Student: The target is protein transport protein Sec31B, from Tetrapoda, possibly just one domain of it.

Target sequence: MTPGSKSQQPLEDIKALSWNRQVQHILSSAHPSGKAVVWDLRKNEPIIKVSDHSNRMHCSGLAWHPDVATQLVLCSEDDHLPVIQLWDLRFASSPLKVLESHSRGILSVSWSQADAELLLSSAKDNQILCWNLGSSEVVYKLPTLSSWCFDVQWCPRDPLVFSAASFDGWINLYSVMGRSWEVQQMRQADKV

Starting minibinder: KVVRKSLKQLEKIYEKFKDDFEDDFISELKKILKENNGSDDDDDLFVEFEIPDDDDDDEKVEKIVLTILYLEFKSGSPEEFKKFVVRR

Co-folded model of the target and the binder:
Amino acid sequence: MTPGSKSQQPLEDIKALSWNRQVQHILSSAHPSGKAVVWDLRKNEPIIKVSDHSNRMHCSGLAWHPDVATQLVLCSEDDHLPVIQLWDLRFASSPLKVLESHSRGILSVSWSQADAELLLSSAKDNQILCWNLGSSEVVYKLPTLSSWCFDVQWCPRDPLVFSAASFDGWINLYSVMGRSWEVQQMRQADKV
Amino acid sequence: KVVRKSLKQLEKIYEKFKDDFEDDFISELKKILKENNGSDDDDDLFVEFEIPDDDDDDEKVEKIVLTILYLEFKSGSPEEFKKFVVRR
Repeated sequence: MTPGSKSQQPLEDIKALSWNRQVQHILSSAHPSGKAVVWDLRKNEPIIKVSDHSNRMHCSGLAWHPDVATQLVLCSEDDHLPVIQLWDLRFASSPLKVLESHSRGILSVSWSQADAELLLSSAKDNQILCWNLGSSEVVYKLPTLSSWCFDVQWCPRDPLVFSAASFDGWINLYSVMGRSWEVQQMRQADKV
Repeated sequence: KVVRKSLKQLEKIYEKFKDDFEDDFISELKKILKENNGSDDDDDLFVEFEIPDDDDDDEKVEKIVLTILYLEFKSGSPEEFKKFVVRR
């Protein structure tokens, strides 16, 4: 109700939220203006604003590092700047890394809790990519989808499995088998 | 911008905002930093950050610094702390 409302216009809608993994009262939000805001909810106030002045992006998603409480990734929904940025609040004048491979705006990111080097992304280019953050390389690329995947999530119970929700009404489950992906498809209502 | 604070300065800053943090936060942080860098002198060790170049006043910058340090402290990774400690 009062967060950011003093400093934001209606175009400053919040696109995504992510709770810090180590400090429960720290929350980050993604904003269309191209910034991420880190909040301390005990004080109901913004503390840190992260923005790349050189490469402003329409921030659509974010995720905190599973172990390093000062690191998070931001992704851009902008079709002309479809990048993922890795930030560390200790060096918050510019991103630590910029991941470039998607050809259209990014809709979702998910950071593996089991392997902090693995990041998933899905974008309007109908692709889901898995990245190794240490090398900044795409390590797996799923076959091109027929519809946008608006949400990707690592499975909490199986570190090699993730889900992808598509606008075609299907949820796909993927299991990593070495250098390839196996897929299981189901509709939400078909699950027993 | 680059912000640099000695452990002695951090103690003074902590006293301004101690209601926002755990009672033993800064003392435990200082202990960890001194043990990992072989120093007993609060003026010998500094922490250094690059934070956004906003038009924030000095008190807000101090709060940002403490918040970043607290996040790093909760990470529980002493090796990451070494990257931000400088001597002089």

Tutor: All the structures and binding effects we discuss are computed, not measured.

Student: If we swap in F49→D, is the binder predicted to hold the target any differently?

Tutor: Yes, it is predicted to lose hold badly. F49, on the binder's second strand, rests against the target's R90. With aspartate, no reliable bound arrangement emerges. An acid might seem a natural partner for arginine, but this position probably needs a nonpolar side chain.

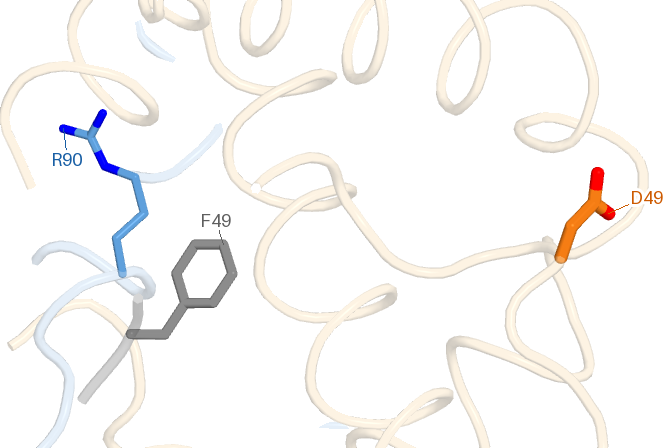
F49→D near target R90, overlaid on the earlier pose, with the old side chain gray, the new one orange and target residues blue. Throughout, dashed lines are the polar contacts of just the one model drawn; the text goes by what most predictions agree on, which may be fewer bonds.

Student: Is predicted binding gained or reduced with K63→R + T67→Y?

Tutor: Gained, and this becomes the working design. Both sit on the binder's third helix. R63 keeps the lysine's salt bridge to target E45, though it lies near the like-charged target K43. T67 touches only target I47, whereas tyrosine also reaches I26 and D40 and hydrogen-bonds to D40. That broader fit plausibly helps, but the two mutations share the credit.

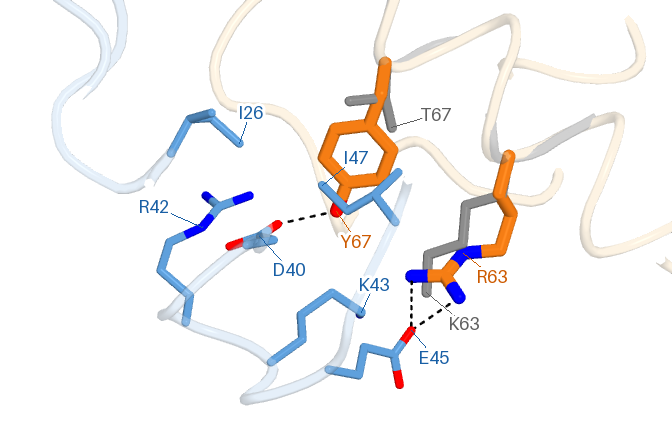
K63→R + T67→Y with target I26, D40, K43, E45 and I47.

Student: Is F49→L expected to harm or help the complex?

Tutor: It is expected to help, so we keep it. In the working design, F49 now only grazes target R90, while leucine settles against it. A smaller, still nonpolar side chain seems to fit better beside the arginine's hydrocarbon stem.

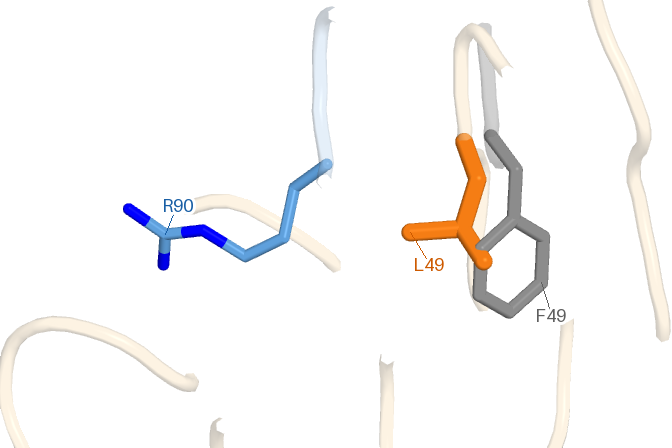
F49→L beside target R90.

Student: Does D55→Y + E72→D outperform the working design in predicted binding?

Tutor: Yes, it does, and both mutations carry forward. Binder loop residue D55 has no lasting target contact, but tyrosine lies against target I48 and hydrogen-bonds to the backbone of K49. On the third helix, D72 preserves the glutamate's packing and salt bridge with target R90. The new loop contacts are a likely explanation, though neither mutation is tested alone.

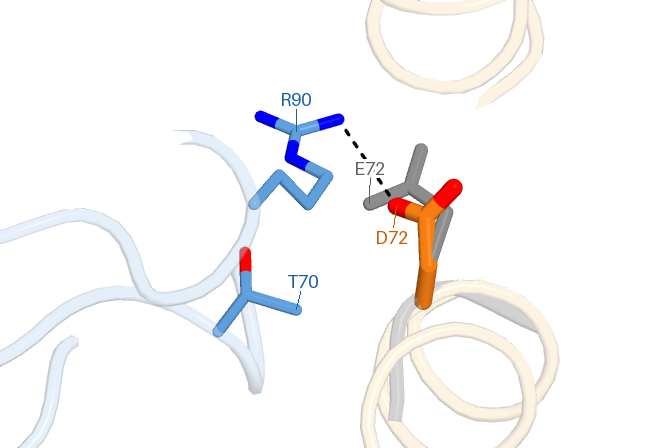
E72→D with target T70 and R90.

Student: With K34→L, does the modelled hold on the target change?

Tutor: Yes, it weakens drastically, and the prediction settles on no dependable complex. K34, on the binder's second helix, has no stable contact with the target, so the contacts don't explain this. The swap might disturb the binder's own fold.

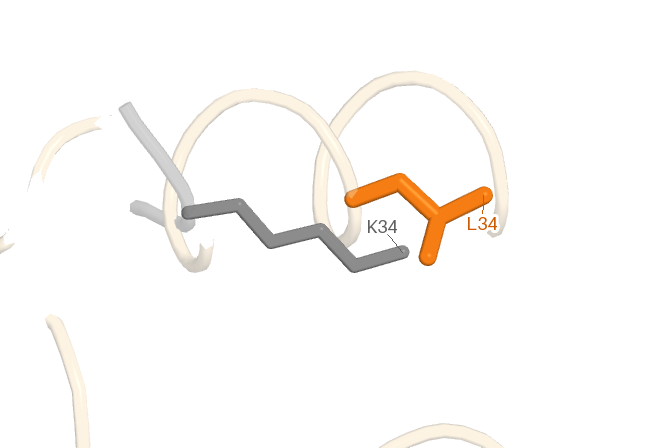
K34→L overlaid on the earlier pose, with no target residue near enough to draw.

Student: Does D58→E + Y67→R bring a gain or a reduction in predicted binding?

Tutor: A reduction, so the working design stands. Binder position 58, on the third helix, stays out of contact either way. R67 still touches target I47 and forms a salt bridge with E45, but gives up the tyrosine's contacts with I26 and D40. Binder E22 gains a salt bridge to target R42, while binder D20 loses its backbone hydrogen bond to that residue and binder Y70 leaves target V23. The new charge pairs apparently cannot make up for what is lost.

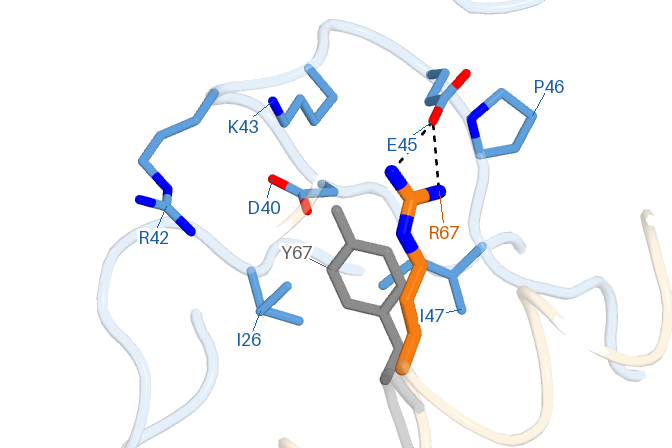
Y67→R among target I26, D40, E45 and I47.

Student: Is S75→Y + E80→R harmful or helpful to the modelled complex?

Tutor: Very harmful. S75, on the binder's third helix, hydrogen-bonds to the backbone of target A69; tyrosine instead leans on target Q22 and V23. E80, on the fourth helix, forms a salt bridge with target R90, whereas arginine carries the same charge as R90 and finds no partner. Binder Y67 also loses target I26, and binder Y70 and K74 lose V23. Added bulk and reversed charge could both contribute.

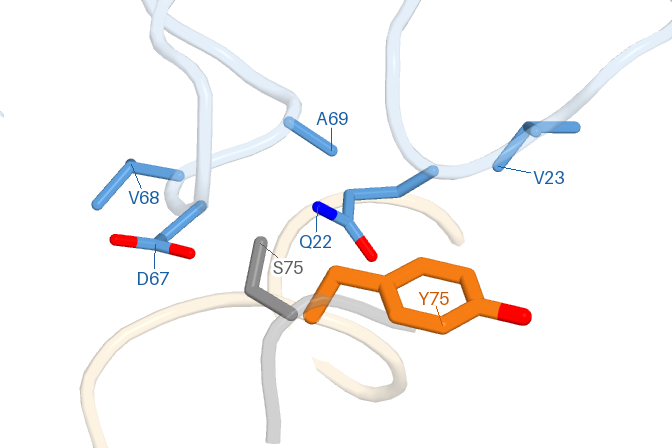
S75→Y with target Q22, V23 and A69.

Student: Is I68→L + L71→V predicted to bind better than the working design?

Tutor: No, far worse. Both are on the binder's third helix. I68 touches target L89 and R90, but leucine keeps only L89. L71 nestles among target V23, I26 and A69, and the shorter valine misses I26. Binder Y67 and Y70 lose contacts too, and binder S75 trades its hydrogen bond for a touch on target Q22. Shape seems to matter here as well as hydrophobicity.

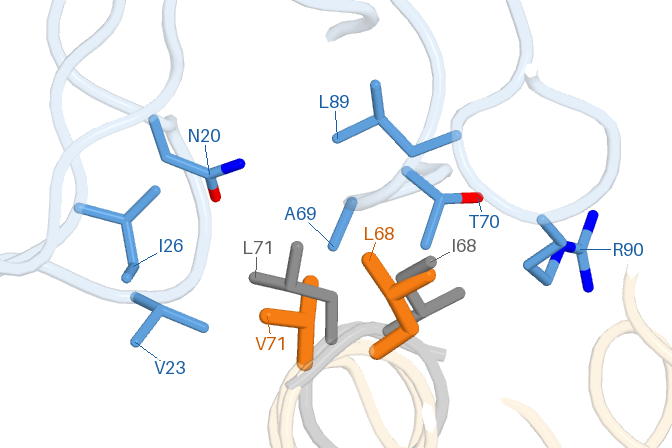
I68→L + L71→V with target V23, I26, A69, L89 and R90.

Student: If we swap in Y67→F + Y70→V + L71→W + D72→Q, does the predicted hold differ?

Tutor: Yes, it falls sharply, leaving no trustworthy placement of the binder. Phenylalanine lacks the hydroxyl for bonding to target D40, valine has less reach toward target V23, tryptophan may crowd the leucine's site, and glutamine cannot form a salt bridge with target R90. We cannot tell which matters most.

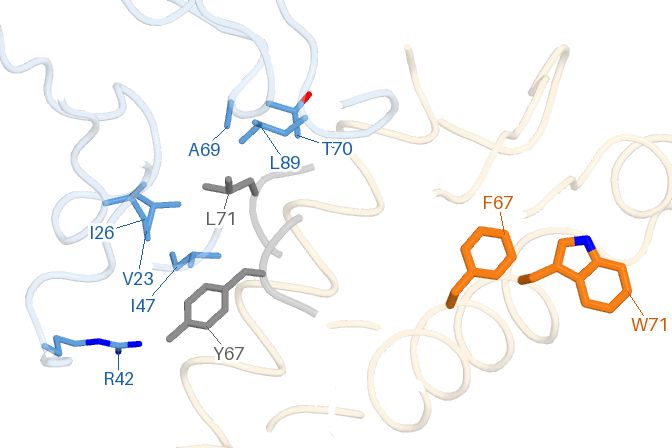
Y67→F + L71→W overlaid on the earlier pose, near target V23, I26, I47 and A69.

Student: Is computed binding gained or reduced with N37→F + G38→D + K60→E + S77→L?

Tutor: Gained, and all four join the working design. Binder positions 37 on the second helix, 38 in a loop and 60 on the third helix make no sustained target contact before or after. At binder loop position 77, serine makes none either, but leucine lies against target D67 and V68. Binder K83 and F84 also pick up target F91, while binder P52 loses target I48. The leucine may extend the nonpolar interface, though its share isn't isolated.

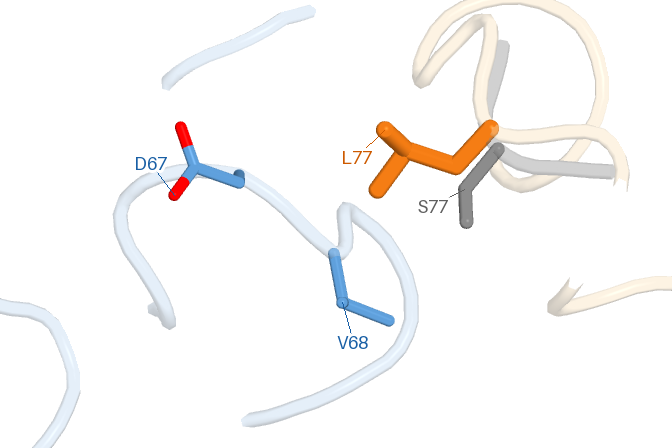
S77→L beside target D67 and V68.

Student: Would L71→K + F84→I be expected to harm or help the complex?

Tutor: To harm it severely, with no credible bound structure predicted. Lysine would bring a charge into the nonpolar patch of target V23, I26 and A69. F84, on the binder's fourth helix, lies against target R90 and F91, and isoleucine lacks its broad aromatic face. Either change could be responsible.

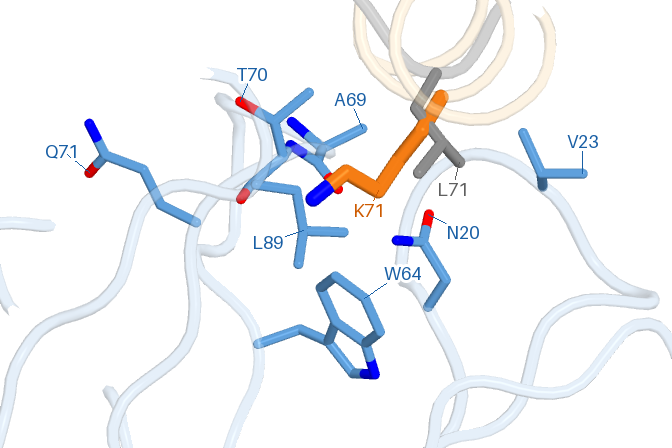
L71→K overlaid on the earlier pose, near target V23, A69 and L89.

Student: Does Y55→D + Y67→F + I68→F + E80→D beat the working design in predicted binding?

Tutor: No, it falls far short, and its position on the target is uncertain. It removes the tyrosine that meets target I48 and K49, and the hydroxyl facing target D40. It also adds bulk beside target L89 and R90, and shortens binder E80, which now touches target V68 as well as bonding to R90. The blame cannot be divided among them.

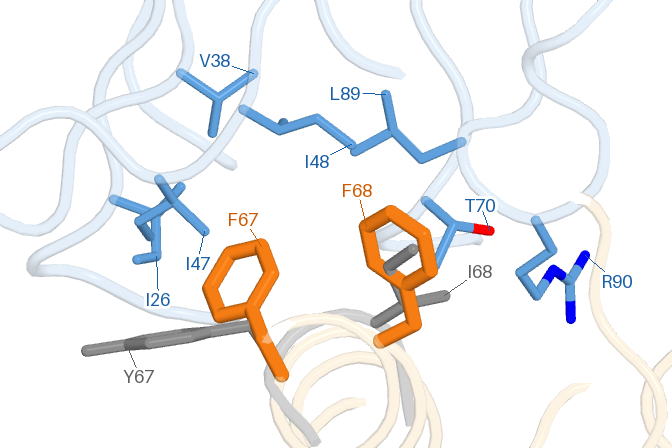
Y67→F + I68→F with target I26, I47, I48, L89 and R90.

Student: With L49→I + L71→H, is the binder expected to hold on any differently?

Tutor: Yes, much more weakly, and no convincing complex appears. Isoleucine keeps binder position 49 nonpolar, where leucine meets target R90. Histidine puts a polar ring where binder L71 meets target V23, I26 and A69. That looks the more disruptive change, but this pair alone cannot show it.

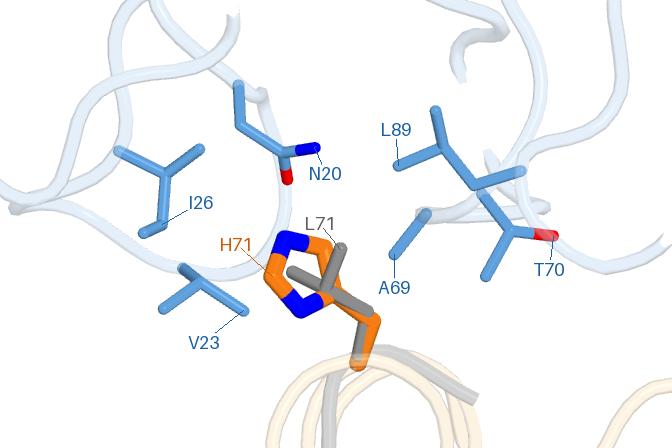
L71→H with target V23, I26 and A69.

Student: Is predicted binding gained or reduced with E48→L + L49→I?

Tutor: Neither; it's about the same, and the working design stays. On the binder's second strand, E48 brushes target F91 and its replacement merely brushes R90. I49 rests against target R90 as leucine does. Binder E50 gains a hydrogen bond and packing with target S93, while binder K83 loses target F91. Isoleucine's acceptability here points to L71→H as the likelier problem in the previous variant.

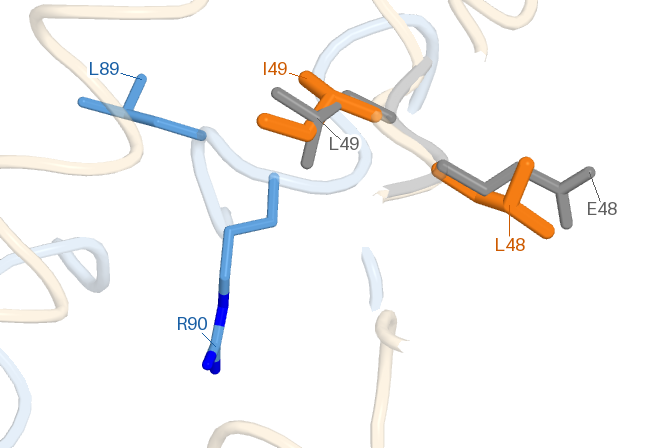
E48→L + L49→I with target L89 and R90.

Student: Is I68→D + S75→F harmful or helpful in the predictions?

Tutor: Very harmful, and the binder sits differently. D68 forms a salt bridge with target R90 but gives up isoleucine's nonpolar contact with L89. F75 touches target V23, I26, W64, A69 and L89, at the cost of serine's hydrogen bonds to the backbone of target D67 and A69. The ring takes up surface that binder L71 covers in the working design, so its contacts may reflect a displaced helix rather than a better fit.

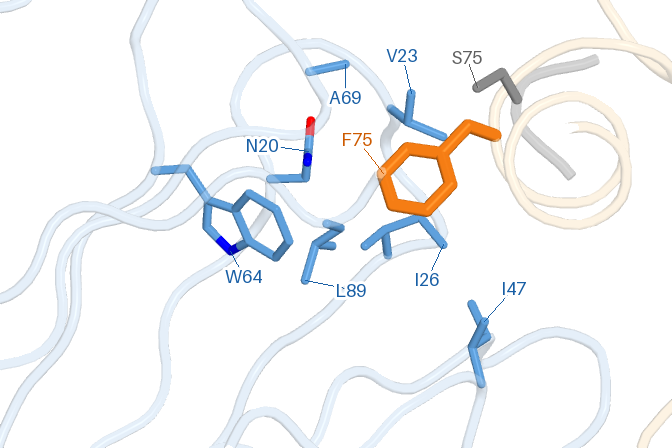
S75→F with the old binder overlaid on the new pose, near target V23, I26, W64, A69 and L89.

Student: Does Y70→Q outperform the working design in computed binding?

Tutor: No, it underperforms. Y70, on the binder's third helix, leans on target V23, while glutamine makes no persistent contact. Binder Y67 also loses target I26, suggesting that the ring at 70 both covers V23 and helps seat its neighbor.

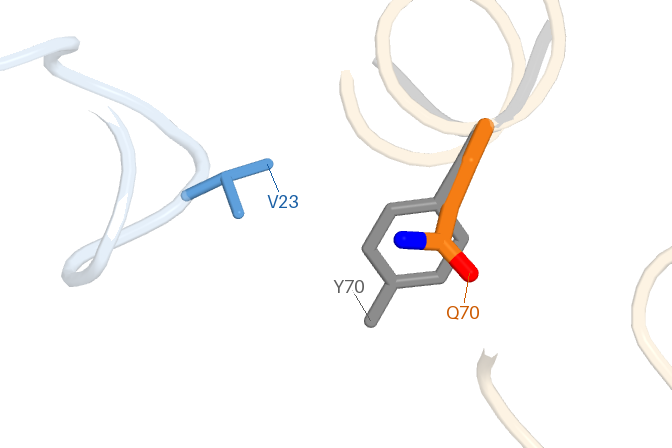
Y70→Q beside target V23.

Student: Which design is best overall?

Tutor: The working design, carrying N37→F + G38→D + F49→L + D55→Y + K60→E + K63→R + T67→Y + E72→D + S77→L. It is predicted to bind far better than the start, with a confidently modelled interface.

Final sequence: KVVRKSLKQLEKIYEKFKDDFEDDFISELKKILKENFDSDDDDDLFVELEIPDDYDDDEEVERIVLYILYLDFKSGLPEEFKKFVVRR

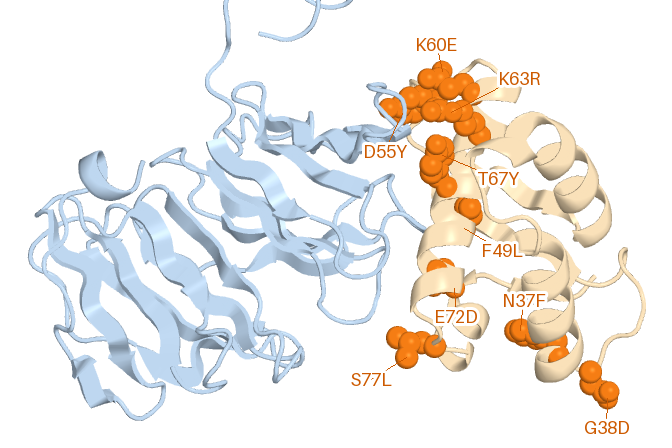
The whole final complex, with the target pale blue, the binder pale orange and side chains that differ from the start as orange spheres.

Student: What does this target want from a binder?

Tutor: The predictions favor a closely fitted third helix: leucine at 71 against target V23, I26 and A69, isoleucine at 68 against L89 and R90, tyrosine at 67 bonding to D40, and tyrosine at 70 covering V23. A small serine at 75 bonds to the target's backbone, and a basic residue at 63 pairs with target E45.

Around target R90, they favor acids at binder 72 and 80, leucine or perhaps isoleucine at 49, and an aromatic ring at 84, with binder E50 making backbone hydrogen bonds to target R90 and A92. In the binder's loops, tyrosine at 55 and leucine at 77 add nonpolar contact.

They disfavor charge at binder 49, 68 or 71, reshaping 68 or 71, bulky rings at 75, a positive charge at 80, and losing the tyrosines at 67 and 70, although much of that evidence comes from combined mutations. They also disfavor leucine at 34, even though that position lies outside the interface.